# Designing a minibinder for a Clostridium PRC-barrel domain protein

Target, a PRC-barrel domain protein from Clostridium (possibly one domain of it): MQYSMYSINNIRMMEVIDINSGSKMGYIKDMKVDCEKYKIISVIIPIHKASWLSKVEAIEIPWENVKKIGVDVILVDAGNMDNKLPDA

Starting binder, 78 residues: SEAIMELIILADYIVDVASRNKKLREVARKLAEILEEALEEAEREEDEKEIEKIFRKAAKKIFKMYRKAVKKVKKANQ

Folding the sequences together gives this model.
Amino acid sequence: MQYSMYSINNIRMMEVIDINSGSKMGYIKDMKVDCEKYKIISVIIPIHKASWLSKVEAIEIPWENVKKIGVDVILVDAGNMDNKLPDA
Amino acid sequence: SEAIMELIILADYIVDVASRNKKLREVARKLAEILEEALEEAEREEDEKEIEKIFRKAAKKIFKMYRKAVKKVKKANQ
């Protein structure tokens, strides 16, 4: 079942790597989807656990910037400063 | 190929979301069956454009059924 490798459980276990810097960004926790156009808008990657008094930091990568889903890793283009999530 | 991958991930994401909600367990089983049937049908198809149609149809059915079930659960909680 070749297509079954694209399960959400498998995707969550793949490490996300920025192709521009080679940095390990973490793992996909969630995604935003367009229920009317049947498209993925973006994937959400938490990068640090916040303390009780600070916000959870997360990176949102637009789906078009996900360049390859391999066996063990997901390659993304996150090198632009403008692609950083706001301080959350 | 990218469109097919996106549709499969999208569909399975909704199945997973439904499966994690106790009030949607029976619906989640039906959603999973829709995706499994699409996976089996796609394995018998060679034309990539036809494969995309298979998964797009499945995703539409899954989303429609899921949204209806969520709305029903919300009414029952009020």

The target site combines a helical stretch carrying Tyr3, Tyr6, Ile8, Ile11 and Arg12 with strand residues Asp30, Met31, Val33, Tyr38 and Ile40. Cys35, Trp63 and Ile69 also contribute. The binder lays its first helix across this largely hydrophobic surface, flanked by its second and third.

All structures and binding outcomes here come from computation, not measurement. Each mutant is compared with the parent sequence, the best design up to that point, and its replacements are discarded unless stated otherwise. Replacements always refer to the binder.

## Mutant 1

Glu43→Trp with Arg67→Phe is predicted to be very harmful. In helix 2, Trp43 gives up the glutamate's contact with target Met1, while Phe67 in helix 3 still meets target Cys35. The binder shifts, separating its Ile4 and Ile8 from target Tyr3 and its Met5 from target Ile69. These distant losses may explain the result.

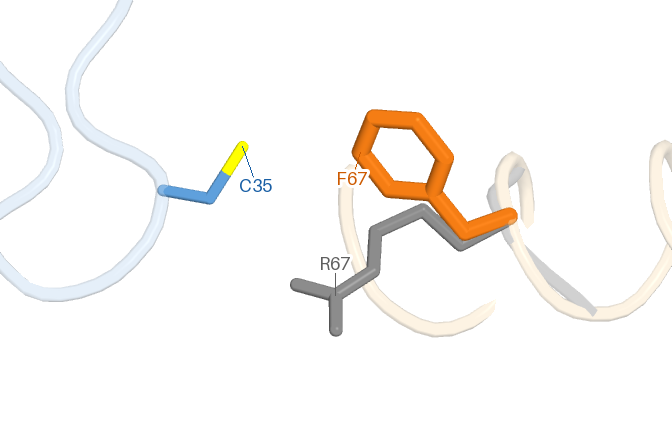
Arg67→Phe beside target Cys35, with the old binder laid onto the new pose, the old side chain gray, the new one orange and the target blue. Dashes in these pictures mark polar contacts in a single prediction; the description keeps to bonds found in a majority of the models.

## Mutant 2

With Ile9→Val and Asp16→Glu, both in helix 1, predicted affinity falls sharply. Binder Ile9 sits among target Tyr6, Ile11, Met31, Ile40 and Trp63, and the shorter valine no longer reaches Trp63. Glu16 keeps the salt bridge to target Arg12, so an underfilled pocket is the likelier cause.

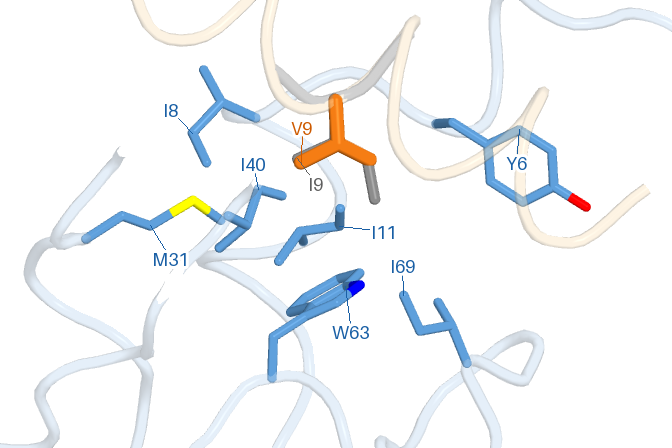
Ile9→Val among target Tyr6, Ile11, Met31, Ile40 and Trp63.

## Mutant 3

Glu6→Ile and Leu7→Tyr, neighbors in helix 1, give a much poorer predicted binder. The model cannot place it reliably. In the parent, Glu6 lies against target Lys39 and Trp63 and hydrogen-bonds to the Ile40 backbone, while Leu7 only grazes target Tyr38. Isoleucine's side chain cannot hydrogen-bond, which may matter.

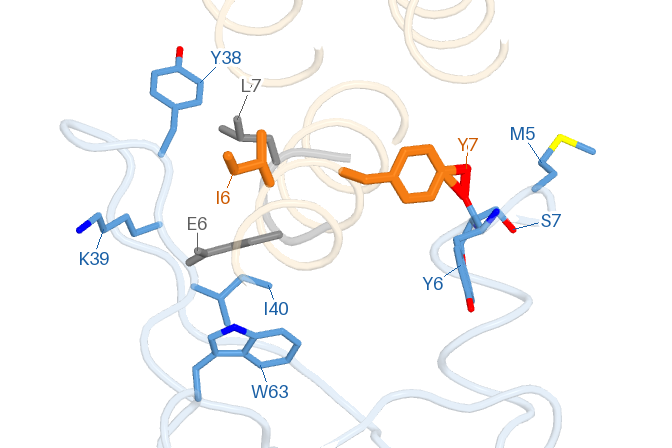
Glu6→Ile and Leu7→Tyr near target Tyr38, Lys39, Ile40 and Trp63.

## Mutant 4

Arg56→Asp with Lys60→Leu brings a large predicted loss. Position 56 loses a marginal contact with target Lys37, and Leu60 rests against target Tyr38 as the lysine did. The contacts do not explain the loss, although helix 3 becomes markedly less positive.

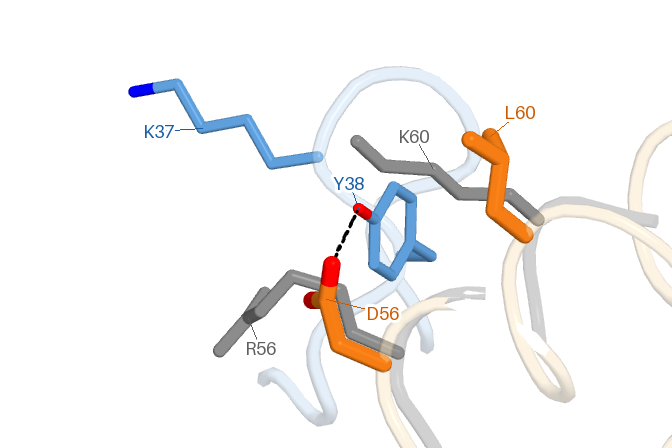
Arg56→Asp and Lys60→Leu near target Lys37 and Tyr38.

## Mutant 5

Asp12→Ser with Phe63→Ala is predicted to be helpful, and this mutant becomes the parent sequence. Ser12 in helix 1 preserves the aspartate's contacts with target Ser7 and Ile8, including the hydrogen bond to the Ile8 backbone. Ala63 in helix 3 releases target Cys35 but keeps Tyr38. A neutral hydroxyl may be easier to bury than a carboxylate, though either replacement could be responsible.

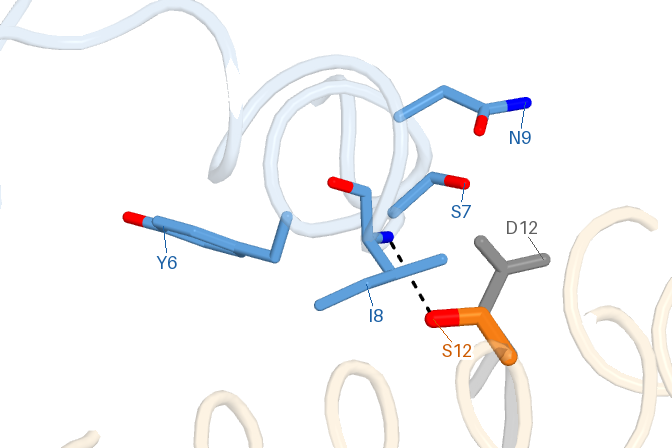
Asp12→Ser beside target Ser7 and Ile8.

## Mutant 6

Predicted affinity is far lower with Ser12→Ile and Ala59→Leu. Ile12 exchanges target Ser7 for Tyr6 and loses the backbone hydrogen bond, while Leu59 in helix 3 meets target Tyr38 more fully. Contacts rearrange along helix 1, where Tyr13 also loses a hydrogen bond, to the backbone of target Met31. The new hydrophobic contacts apparently cannot compensate.

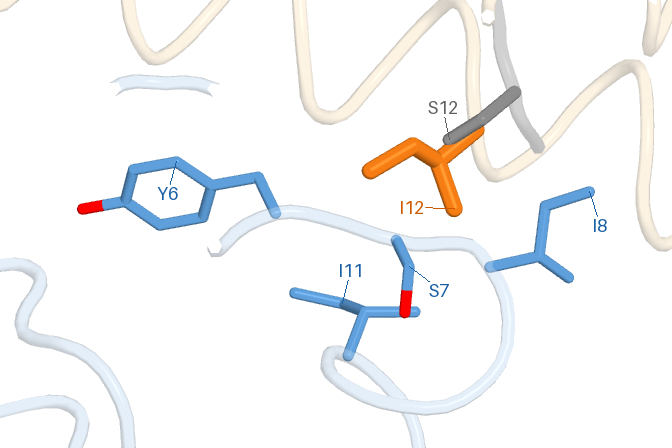
Ser12→Ile near target Tyr6, Ser7 and Ile8.

## Mutant 7

Met5→Phe with Glu6→Asp is predicted to be harmless, though no improvement. Phe5 in helix 1 keeps target Tyr6 and trades Ile69 for Tyr3. The shorter Asp6 hydrogen-bonds to target Trp63 instead of the Ile40 backbone, suggesting that an acid here can use either partner.

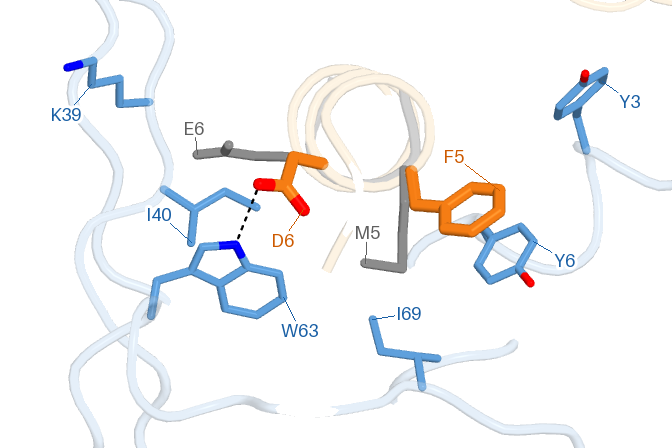
Met5→Phe and Glu6→Asp near target Tyr3, Tyr6, Ile40, Trp63 and Ile69.

## Mutant 8

Tyr13→Met and Asp16→Val lower predicted affinity steeply. Met13 still touches target Ile8 and Met31, but loses Val33 and the tyrosine's hydrogen bonds to Asp30 and the Met31 backbone. Val16 cannot form the salt bridge to target Arg12. Both losses of polar pairing could contribute.

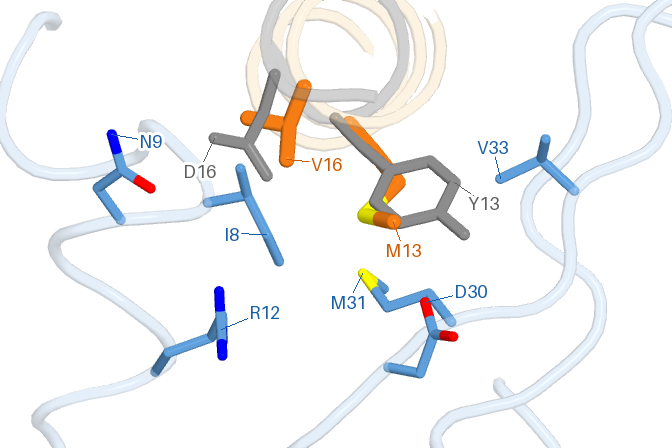
Tyr13→Met and Asp16→Val near target Ile8, Arg12, Asp30, Met31 and Val33.

## Mutant 9

The pair Glu6→Gly and Leu10→Ala is predicted to be strongly harmful. Gly6 loses the hydrogen bond to target Ile40, and Ala10 only brushes target Val33 and Tyr38, which the leucine covered. Helix 1 probably leaves gaps against the target, and glycine may also destabilize it.

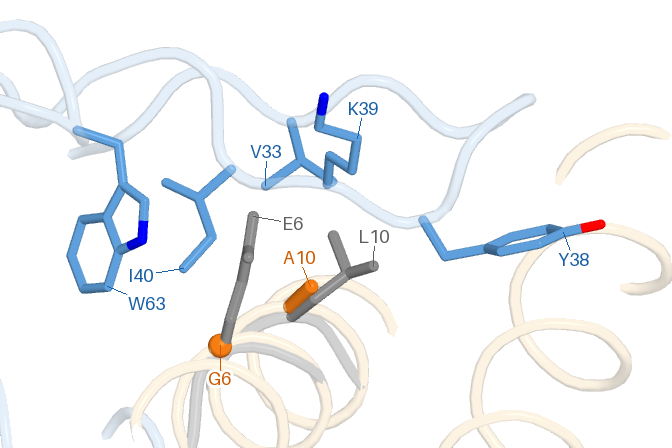
Glu6→Gly and Leu10→Ala near target Val33, Tyr38, Ile40 and Trp63.

## Mutant 10

Leu39→Trp with Lys60→Met leaves predicted affinity essentially unchanged. Trp39 in helix 2 retains target Tyr3 and Ser4, although binder Ala42 loses Tyr3. Met60 retains target Tyr38. The charge at position 60 thus seems dispensable, which points to Asp56 or leucine's branched shape in mutant 4.

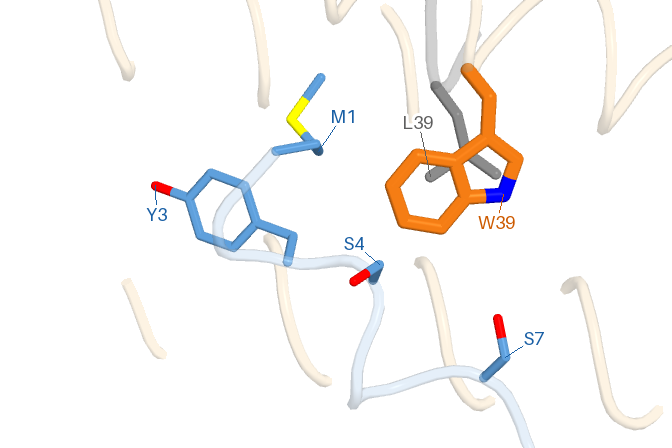
Leu39→Trp beside target Tyr3 and Ser4.

## Mutant 11

Asp16→Pro with Arg67→Lys produces a large predicted loss. No dependable binding geometry emerges. In the parent, Asp16 pairs with target Arg12 and Arg67 hydrogen-bonds to the backbone of target Cys35. Proline removes the acid and tends to break helices, making it the stronger suspect.

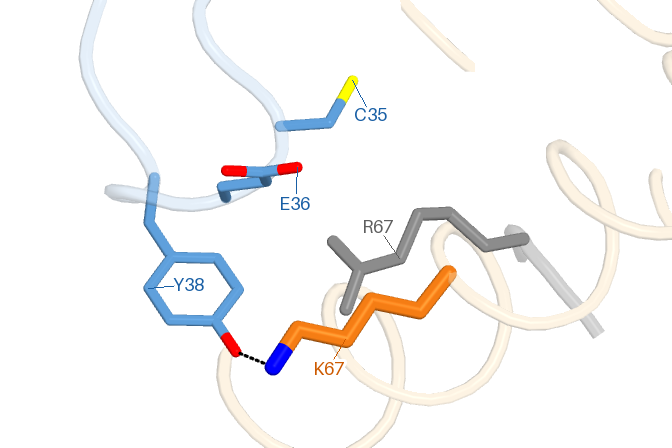
Arg67→Lys near target Cys35, Glu36 and Tyr38.

## Mutant 12

With Ile8→Val and Leu10→Asn, the design is a far poorer predicted binder. Val8 in helix 1 keeps target Tyr6 but loses Tyr3. Asn10 gains a hydrogen bond to the backbone of target Lys39 but loses Val33. The new bond seems a poor exchange for hydrophobic coverage.

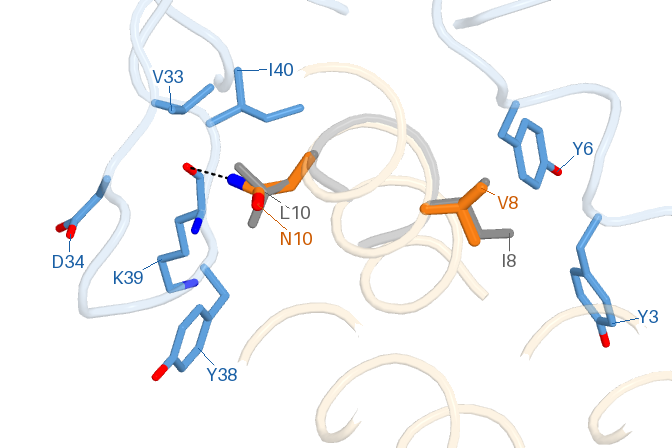
Ile8→Val and Leu10→Asn near target Tyr3, Tyr6, Val33, Tyr38 and Lys39.

## Mutant 13

Predicted affinity is lower with Ile9→Trp and Asp16→His. Trp9 reaches further, to target Ile28, Ile69 and Ile74, and hydrogen-bonds to the Tyr6 backbone. His16 keeps target Ile8 but forfeits the salt bridge to Arg12. The lost charge pair may outweigh the added contacts, or the indole may fit with strain.

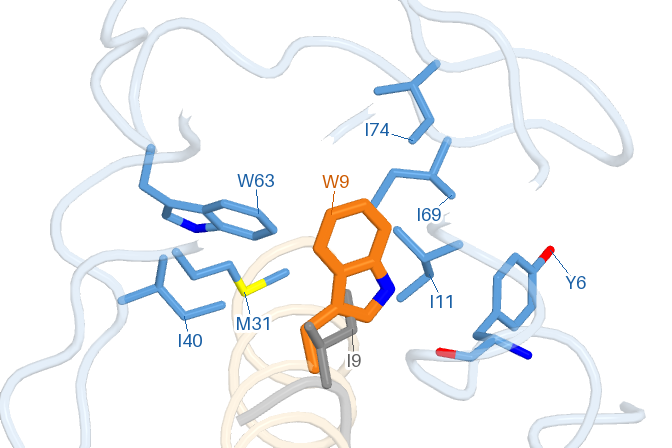
Ile9→Trp among target Tyr6, Ile11, Met31, Ile40, Trp63, Ile69 and Ile74.

## Mutant 14

Ser12→Gln with Ala63→Phe is predicted to be highly harmful. Gln12 touches target Ser7 but loses Ile8 and its backbone hydrogen bond, while the restored Phe63 regains target Cys35. Glutamine is polar yet probably too long, since only the short aspartate and serine have made this bond. A cost from Phe63 remains possible.

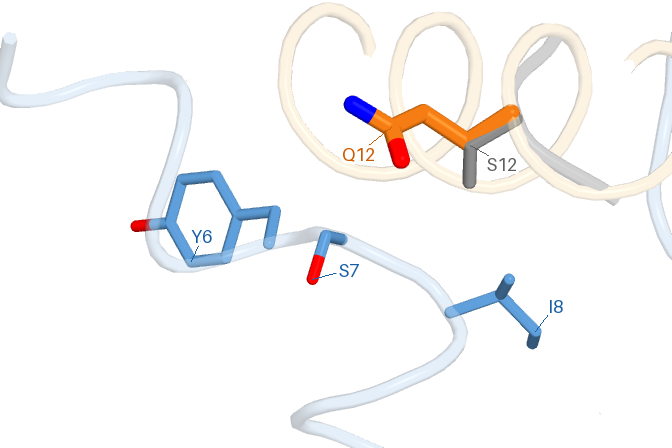
Ser12→Gln near target Tyr6, Ser7 and Ile8.

## Mutant 15

Tyr13→Asn and Leu39→Tyr cause a predicted loss. Asn13 keeps target Ile8 and Met31 but, like methionine, loses Val33 and the hydrogen bonds to Asp30 and Met31. Tyr39 preserves the contacts with target Tyr3 and Ser4. Since position 39 accepted tryptophan, the missing reach and ring of Tyr13 are the likelier explanation.

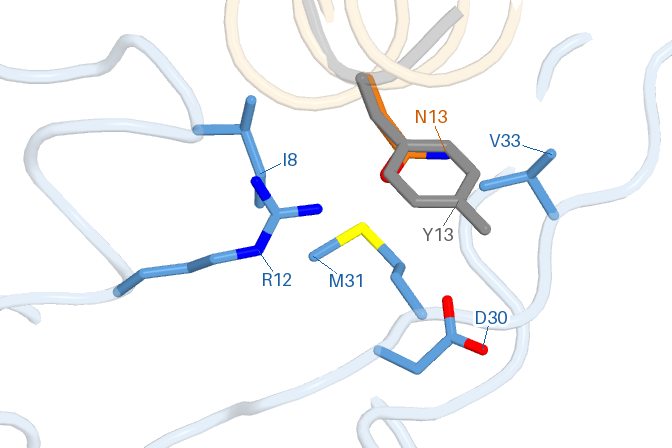
Tyr13→Asn near target Ile8, Asp30, Met31 and Val33.

## Mutant 16

Glu43→Tyr with Ala59→Val makes no appreciable difference to predicted affinity. Tyr43 loses a faint contact with target Met1, and Val59 sits more firmly against target Tyr38. Both positions appear peripheral, so extra contact here may be worth little.

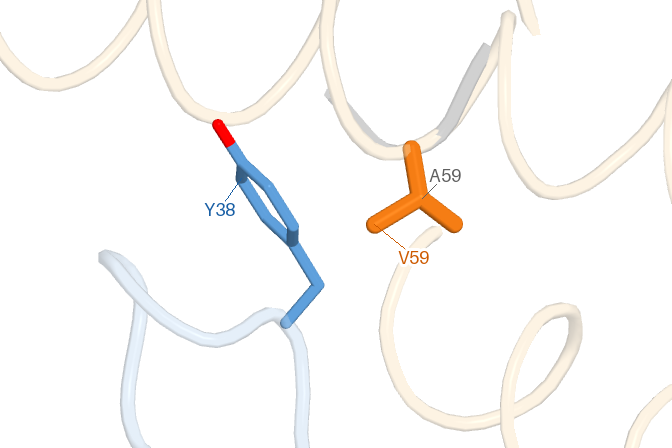
Ala59→Val beside target Tyr38.

## Mutant 17

With Leu10→Met and Tyr13→Leu, predicted affinity falls a long way. The binder's placement becomes uncertain, so its new contacts cannot be read. Both original residues touch target Val33, and leucine lacks the hydroxyl that Tyr13 offers to target Asp30. Hydrophobicity alone appears insufficient along this strand.

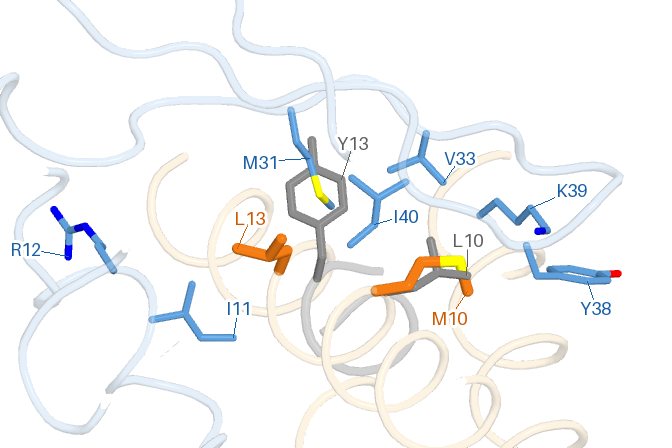
Leu10→Met and Tyr13→Leu near target Met31, Val33, Tyr38 and Ile40.

## Mutant 18

Glu6→Leu with Ile9→Met yields a much poorer predicted binder. Again the model settles on no trustworthy complex. Leucine cannot reproduce the hydrogen bond from Glu6 to target Ile40, echoing mutant 3, and flexible methionine may fill the pocket by target Trp63 less snugly than isoleucine.

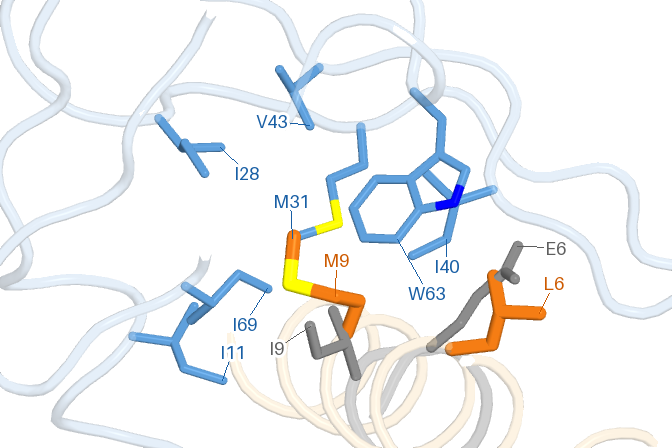
Glu6→Leu and Ile9→Met near target Ile11, Met31, Ile40 and Trp63.

## Mutant 19

Predicted affinity rises with Leu10→Phe and Lys23→Glu, and both are kept. Phe10 retains target Val33 and Tyr38 and extends to Cys35, which binder Arg67 releases. Binder Glu6 gains a salt bridge to target Lys39. Position 23, in a loop, has no lasting target contact before or after, so the ring's fuller coverage is the likelier cause, though a charge effect is possible.

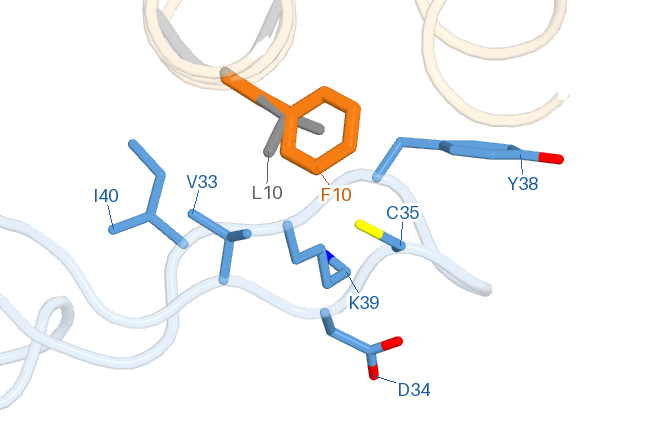
Leu10→Phe among target Val33, Cys35 and Tyr38.

## The final design

Mutant 19 is the best design, carrying Leu10→Phe, Asp12→Ser, Lys23→Glu and Phe63→Ala. Its interface is modelled with confidence, and its predicted affinity is far higher than that of the starting binder.

Final sequence: SEAIMELIIFASYIVDVASRNKELREVARKLAEILEEALEEAEREEDEKEIEKIFRKAAKKIAKMYRKAVKKVKKANQ

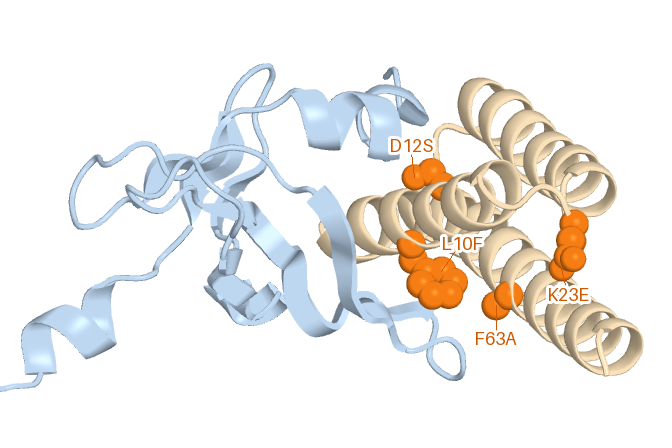
The final complex, with the target pale blue, the binder pale orange and side chains that differ from the start as orange spheres.

## What the target wants

Because replacements came in pairs, preferences at single positions are inferences. The predictions favor an interface carried by helix 1, with well-fitted hydrophobic side chains: Ile8 against target Tyr3 and Tyr6, Ile9 in the pocket bounded by target Met31, Ile40 and Trp63, and Phe10 over target Val33, Cys35 and Tyr38.

Around these, they favor an acid at binder position 6 for the target's Ile40 backbone or Trp63, and a small hydrogen-bonding residue at 12 for the target's Ile8 backbone. Binder Tyr13 reaches target Asp30 and Met31, and binder Asp16 pairs with target Arg12.

Binder positions 5, 39, 43, 59 and 60 tolerate some substitutions without predicted gain, and alanine suffices at 63. The predictions argue against shrinking residues 8 to 10, enlarging residue 12, replacing Tyr13, removing the acids at 6 and 16, or putting glycine or proline in helix 1.